Substitutions in a minibinder against hypoxanthine-guanine phosphoribosyltransferase

The surface this binder covers is one face of a helix and the neighbouring strand on hypoxanthine-guanine phosphoribosyltransferase, a purine salvage enzyme, here from Alcanivoracaceae. All structures and outcomes described are computed predictions, and none has been tested by experiment.

Target sequence: MSIADDVQKELMQVRREAIELHSSDQVQEAIAKLAFAVTEAYSGKVPVFVTIMNGGMIFAAELVKRLDFPLEMDYLHASRYLGETTGGDVEWLVTPNASLAGRHVLIVDDILDVGTTLLSIIRACEAQGAASVKTCVLVDKQHDRKAEPGLKADFTALEAADHYLFGMGMDYKGFWRNAPGIYAVKEGNE

Starting binder, 64 residues: SEEEKIPIQAIQILLAVALQKAKNNPDKKKGKEMKKKVKELKKKLKKPGTADEVFEIVKKLVQQ

The two are predicted to dock like this:
Amino acid sequence: MSIADDVQKELMQVRREAIELHSSDQVQEAIAKLAFAVTEAYSGKVPVFVTIMNGGMIFAAELVKRLDFPLEMDYLHASRYLGETTGGDVEWLVTPNASLAGRHVLIVDDILDVGTTLLSIIRACEAQGAASVKTCVLVDKQHDRKAEPGLKADFTALEAADHYLFGMGMDYKGFWRNAPGIYAVKEGNE
Amino acid sequence: SEEEKIPIQAIQILLAVALQKAKNNPDKKKGKEMKKKVKELKKKLKKPGTADEVFEIVKKLVQQ
């Protein structure tokens, strides 16, 4: 059996045994409702809509299609600039074309888990002189390990219990970001 | 007091922003000076107790 066959078998088993927390239809309904709130806050402000890659990509695409007002799309990504073969060196890549000074910034990500990276991104955007910085997540994972007590995103589509989640950008070991709903890995498979 | 600490990741993001501004700087001399400063700050950040100082310097660089 090839390595690809073994990986395929494990990944299909994880998907089959996962618990569906929110269907694709439930996710899309939540995003549609969220889009009304985002529109109310940002229509007329020409915000910079900053996607956190890769996890935020799918949620951000589904959300932004529902925002019928001018905005500038941008992204922030940690990537291996000179090669993925060097054992995990990560360099922060910041999109160079948008100056954030004086701008209204909406940071868009798949999940608020602990929130350490999200807080760092907020602080970096503020230090660049943004007029405002707010956050938007598909999922707020409910637990007591937040980076700060009471940490919440400004816009949250869904809440989920403290499980290992995948789908809609959230991954299982780099896989299943493309799963259409929100799933919890079965206990014992974590 | 730990609540007031600047996250290292925030400083790393700002250093990446500063490097990008240096690369895109229409003043070639200024761009080179900024690149050298960014390299110097990245090295300094590896030493304990330097985060607040590096943050204040890189914040000024990105606001230029």

At the outset, the binder's first helix lies along the target helix, with Gln9, Ala10, Ile13 and Leu14 covering the stretch from Thr117 to Gln128. It also meets the target's strand at Trp92 and Val94, and the loop beyond at Pro96. The binder's third helix gathers Phe55, Lys59 and Gln63 around the target's Ala127. Each mutant carries one substitution in the best design so far and is compared with that design.

1. Changing the binder's Glu2 to Met is predicted to impair binding severely. Glu2, at the start of the first helix, has no steady contact with the target, yet the mutant cannot be placed on the target with confidence. The contacts do not explain this, although an acidic residue generally stabilizes the amino end of a helix. Glu2 stays.

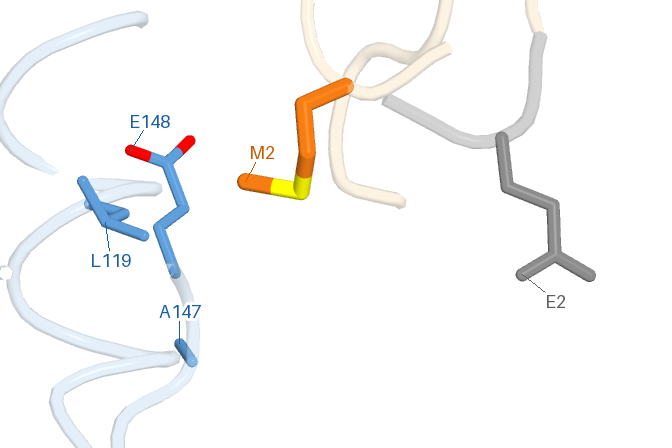
Glu2 to Met, overlaid on the earlier pose near the target's Leu119, Ala147 and Glu148, with the old side chain gray, the new one orange and target residues blue. Each close-up shows one of several predicted models, with close polar atoms joined by dashes; only those that persist from model to model count as bonds in the text.

2. With Ala16 changed to Met, the best design so far is expected to remain the better binder. Ala16, in the first helix, rests against the target's Trp92, whereas methionine reaches Leu93 instead. A methyl group may let the helix sit close to the indole ring in a way that a longer chain cannot. Alanine is retained.

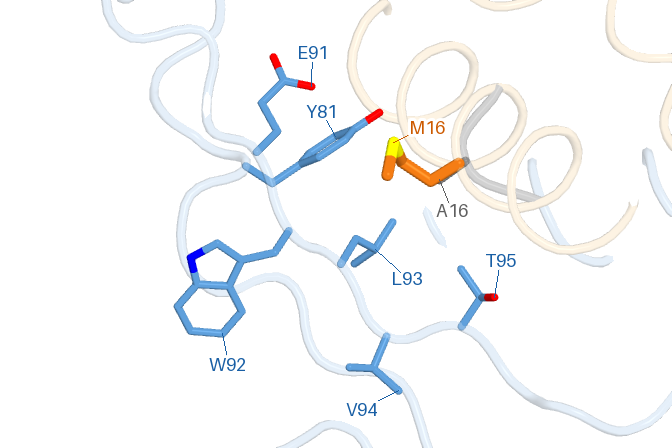
Ala16 to Met, beside the target's Trp92, Leu93 and Val94.

3. Applied to this binder, Gln20 to Leu is predicted to be highly detrimental. Gln20 lies further along the first helix, against the target's Pro96, and with leucine no reliable binding mode emerges. Leucine might seem a natural partner for proline, but this rim of the site also presents backbone groups and may suit a polar side chain better. The mutant is set aside.

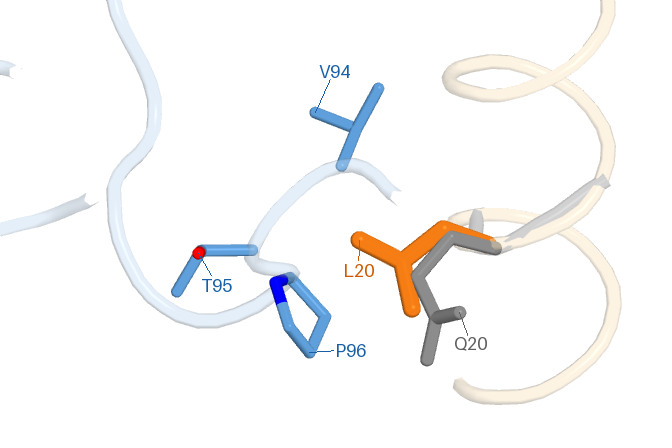
Gln20 to Leu, overlaid on the earlier pose near the target's Val94, Thr95 and Pro96.

4. Ala16 to Lys is expected to weaken binding greatly. Where alanine fits against the target's Trp92, lysine leaves the position of the whole binder uncertain. Together with the methionine mutant, this suggests that there is little room for a long side chain, and that a charge beside the hydrophobic strand residues adds to the cost. Ala16 again stays.

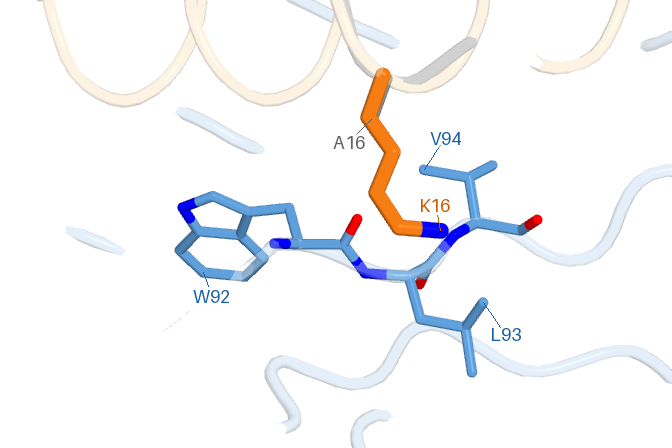
Ala16 to Lys, overlaid on the earlier pose near the target's Trp92, Leu93 and Val94.

5. If Val62 becomes Ala, the best design so far is predicted to be much the better binder. Val62, in the third helix, only grazes the target's Gln128, but the mutant has no dependable placement. So slight a contact hardly accounts for the loss; valine may instead help hold the binder's helices together. It is kept.

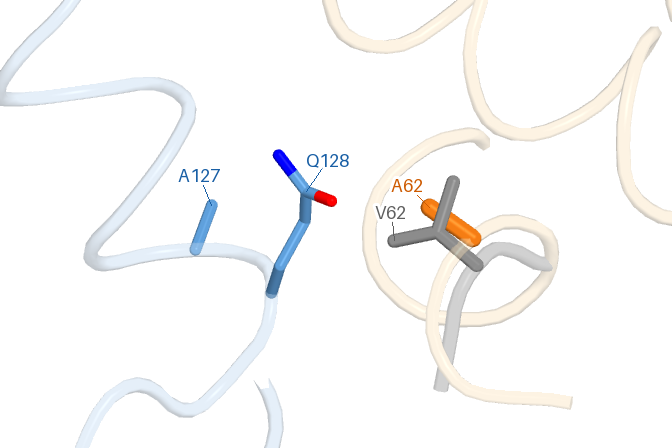
Val62 to Ala, overlaid on the earlier pose near the target's Ala127 and Gln128.

6. Ile13 to Arg is predicted to be very damaging to binding. Ile13 sits at the centre of the first helix's binding face, touching the target's Trp92, Ser120, Ile121 and Ala124. No convincing complex is found with arginine. The likely reason is that this mostly nonpolar hollow between strand and helix cannot accommodate a long, charged side chain. Isoleucine remains.

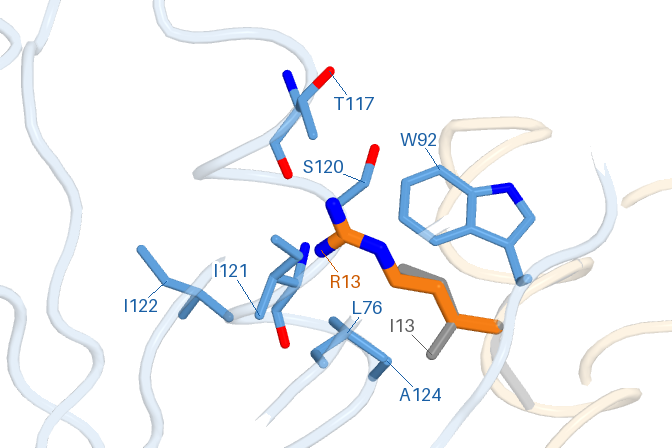
Ile13 to Arg, overlaid on the earlier pose among the target's Trp92, Ser120, Ile121 and Ala124.

7. Pro7 to Thr is predicted to improve binding by a large margin. Proline, early in the first helix, only brushes the target's Ser120 and Arg123, while threonine forms a hydrogen bond to Arg123. The neighbouring residues settle too: the binder's Glu2 gains a hydrogen bond to Thr116 and contact with Ala147, and its Ile6 meets Leu119, although its Gln9 no longer lies against Thr117. The gain may come both from the new polar group and from removing a proline, which lacks the backbone hydrogen used in helical bonding. This mutant becomes the best design so far.

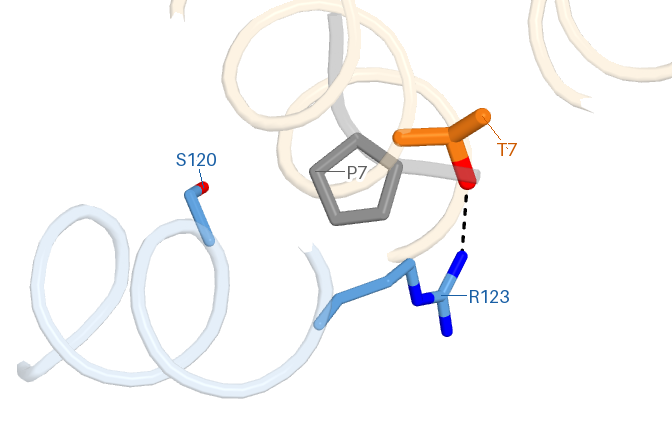
Pro7 to Thr, beside the target's Ser120 and Arg123.

8. With Lys5 changed to Glu, the best design so far is expected to be roughly matched as a binder. Lys5, in the first helix, skims the target's Thr116 and Ser120. Glutamate makes fuller contact with Thr116, and the binder's Ile6 now touches Ser120. That a charge reversal matters so little suggests a position largely open to solvent. The substitution is not adopted.

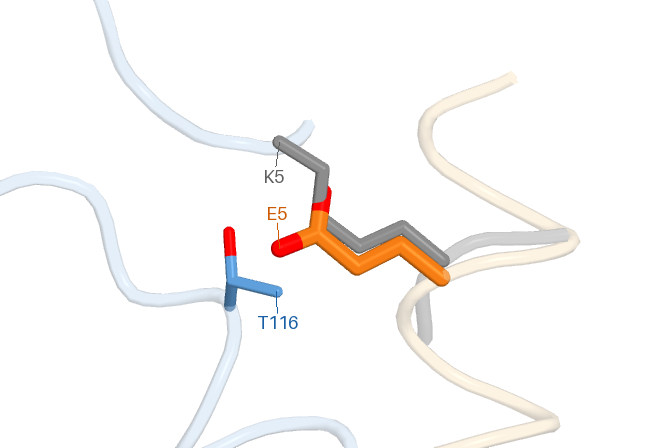
Lys5 to Glu, beside the target's Thr116.

9. Applied to this binder, Phe55 to Gln is predicted to be detrimental. The ring of Phe55, in the third helix, covers the target's Arg123 and Ala127, while glutamine holds no lasting contact. The binder's Ile6 replaces its Ala10 against Arg123, and its Gln20 gains hydrogen bonds to Asn97 and the backbone of Thr95. These additions apparently do not make up for a broad ring lying on arginine and alanine. Phe55 stays.

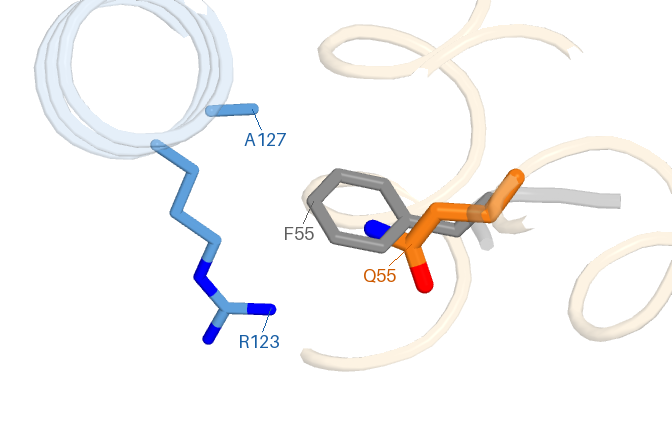
Phe55 to Gln, near the target's Arg123 and Ala127.

10. Leu14 to Tyr is expected to impair binding severely. Leu14, in the first helix, nestles among the target's Ala124, Ala127 and Gln128, and the tyrosine mutant cannot be docked with any assurance. The small alanines form a shallow patch where the helices approach closely, and a longer, rigid ring would plausibly force them apart. Leucine is retained.

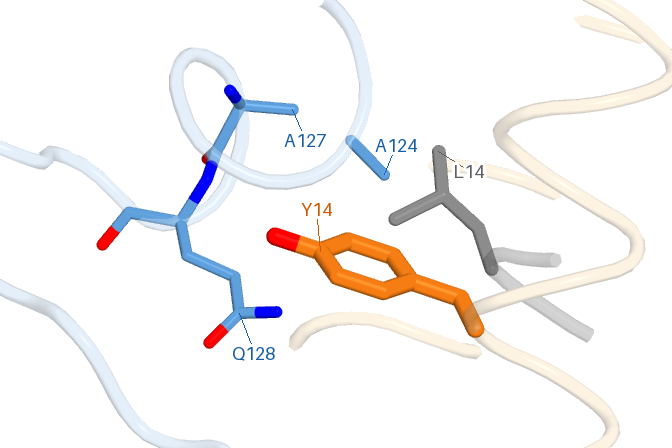
Leu14 to Tyr, overlaid on the earlier pose near the target's Ala124, Ala127 and Gln128.

11. If Lys59 becomes Ala, the mutant is predicted to bind about as well as the best design so far. Lysine leans from the third helix onto the target's Ala127, which alanine scarcely reaches. Neither this contact nor the positive charge appears to contribute much. With nothing gained, Lys59 stays.

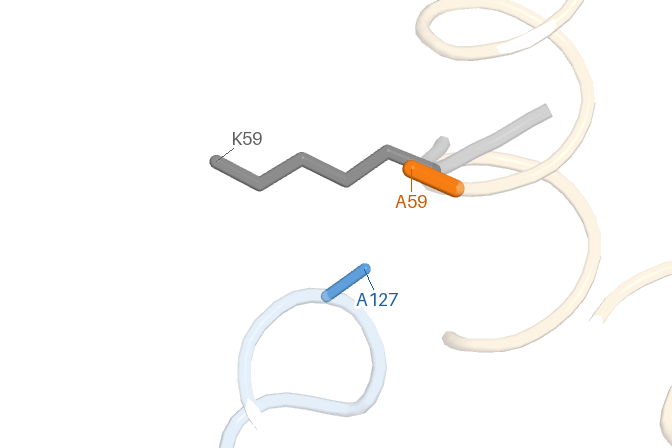
Lys59 to Ala, near the target's Ala127.

12. Phe55 to Tyr is predicted to be neutral for binding. Tyrosine covers the target's Arg123 and Ala127 just as phenylalanine does. The shared six-membered ring seems to do the work, and the added hydroxyl brings no evident benefit or penalty. Phenylalanine is kept.

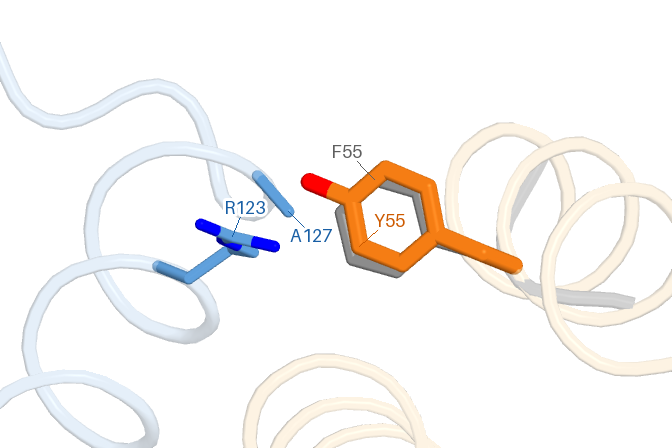
Phe55 to Tyr, beside the target's Arg123 and Ala127.

13. Gln9 to Glu makes little difference to predicted binding. In the best design so far, Gln9 of the first helix forms a hydrogen bond to the target's Ser120. Glutamate bonds to and lies against both Thr117 and Ser120, and the binder's Ile6 also meets Ser120. Either side chain can accept hydrogen bonds from these hydroxyls, and the cost of drawing a carboxylate out of water may cancel the extra contact. Gln9 remains.

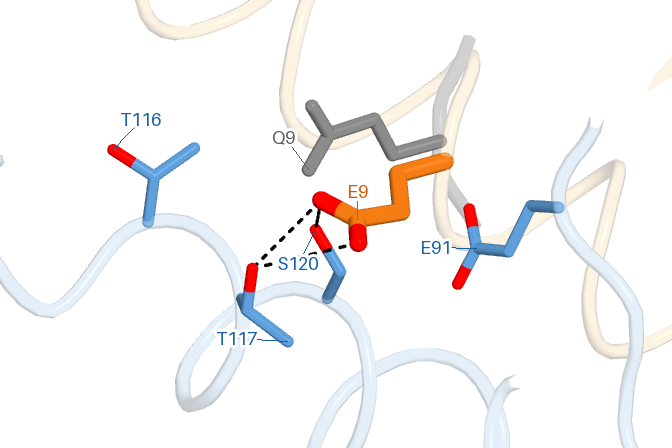
Gln9 to Glu, near the target's Glu91, Thr116, Thr117 and Ser120.

14. With Phe55 changed to His, the best design so far is expected to stay the stronger binder. Histidine loses the target's Arg123 and keeps only a glancing touch on Ala127. The rest of the interface shifts as it does with glutamine, including the new hydrogen bonds from the binder's Gln20. Aromatic character alone therefore seems insufficient, and the larger, less polar ring of phenylalanine or tyrosine appears to suit this patch. The mutant is dropped.

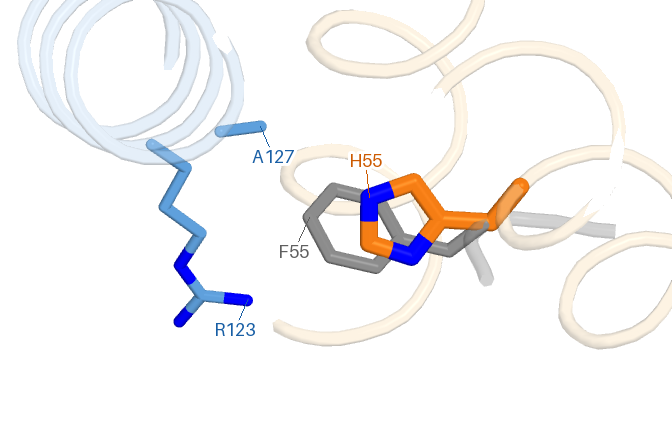
Phe55 to His, near the target's Arg123 and Ala127.

15. Applied to this binder, Lys5 to Leu is predicted to be neutral. Leucine rests on the target's Thr116, which lysine only skims. Basic, acidic and hydrophobic side chains all fare alike here, so closer contact with this threonine seems to be worth little. Lys5 is left in place.

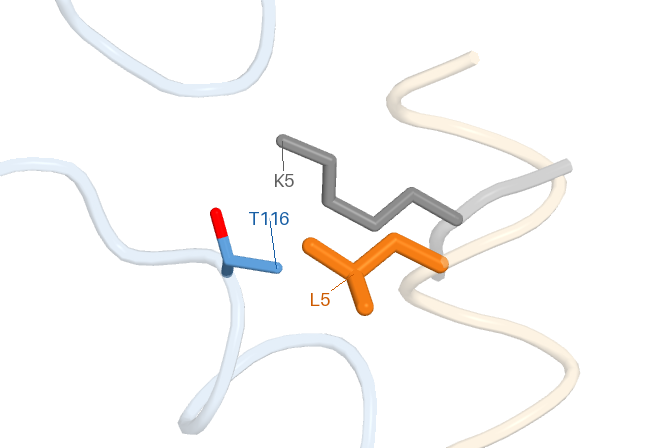
Lys5 to Leu, beside the target's Thr116.

16. Gln20 to Glu is expected to improve binding. In the best design so far, glutamine forms a hydrogen bond to the backbone of the target's Val94. Glutamate lies against Val94 without that bond, and the binder's Ile13 loses contact with Ser120. These changes do not explain the gain, though a charged group that can stay hydrated may suit the rim. This mutant, carrying Thr7 and Glu20, becomes the best design so far.

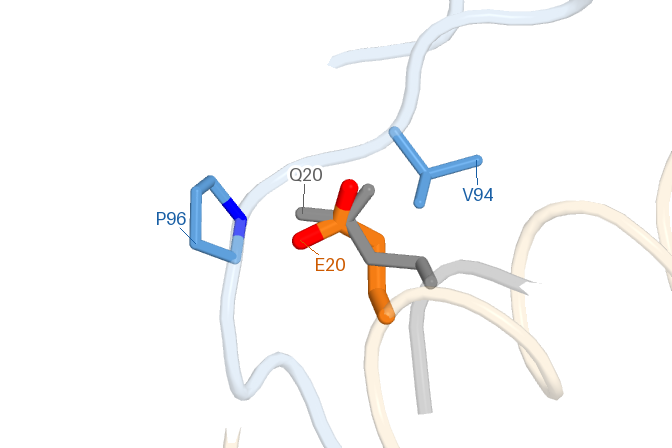
Gln20 to Glu, near the target's Val94 and Pro96.

17. If Glu20 becomes Phe, the best design so far is predicted to remain the better binder. The ring settles on the target's Pro96, giving up glutamate's contact with Val94, and the binder's Gln9 no longer lies against Ser120. As with leucine earlier, a hydrophobic residue fares worse than the polar one it replaces, perhaps because the rim offers too little cover for it. Glu20 stays.

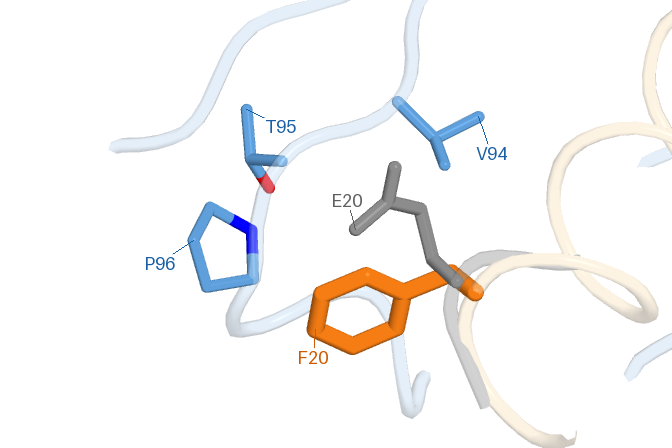
Glu20 to Phe, near the target's Val94, Thr95 and Pro96.

The best design overall combines Pro7 to Thr with Gln20 to Glu, and is predicted to bind far better than the starting binder. Its interface is modelled with confidence and includes a salt bridge from the binder's Glu3 to the target's Arg123.

Final binder: SEEEKITIQAIQILLAVALEKAKNNPDKKKGKEMKKKVKELKKKLKKPGTADEVFEIVKKLVQQ

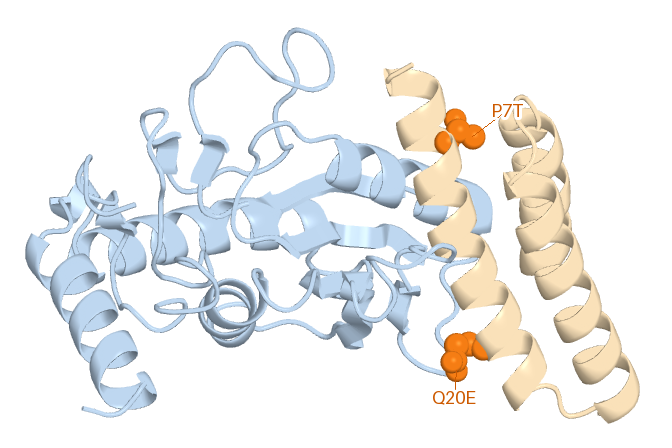
The final complex, with the target pale blue, the binder pale orange and the substituted side chains, Thr7 and Glu20, as orange spheres.

For this target, the predictions favor a helix with a closely fitted nonpolar centre. The binder's Ile13 occupies the hollow by Trp92, Ile121 and Ala124, Leu14 covers Ala124 and Ala127, and a small Ala16 lies on Trp92. From the third helix, phenylalanine or tyrosine at position 55 spans the target's Arg123 and Ala127.

Around that centre, the predictions favor polar binder residues: threonine at 7 for the target's Arg123, glutamine or glutamate at 9 for Ser120 and Thr117, and glutamate at 20 beside Val94. Binder positions 5 and 59 tolerate the changes tried, whereas Glu2 and Val62 are best preserved despite their slight or absent contacts at the outset. The choices to avoid are proline at 7, arginine at 13, tyrosine at 14, long side chains at 16, hydrophobic ones at 20, and glutamine or histidine at 55.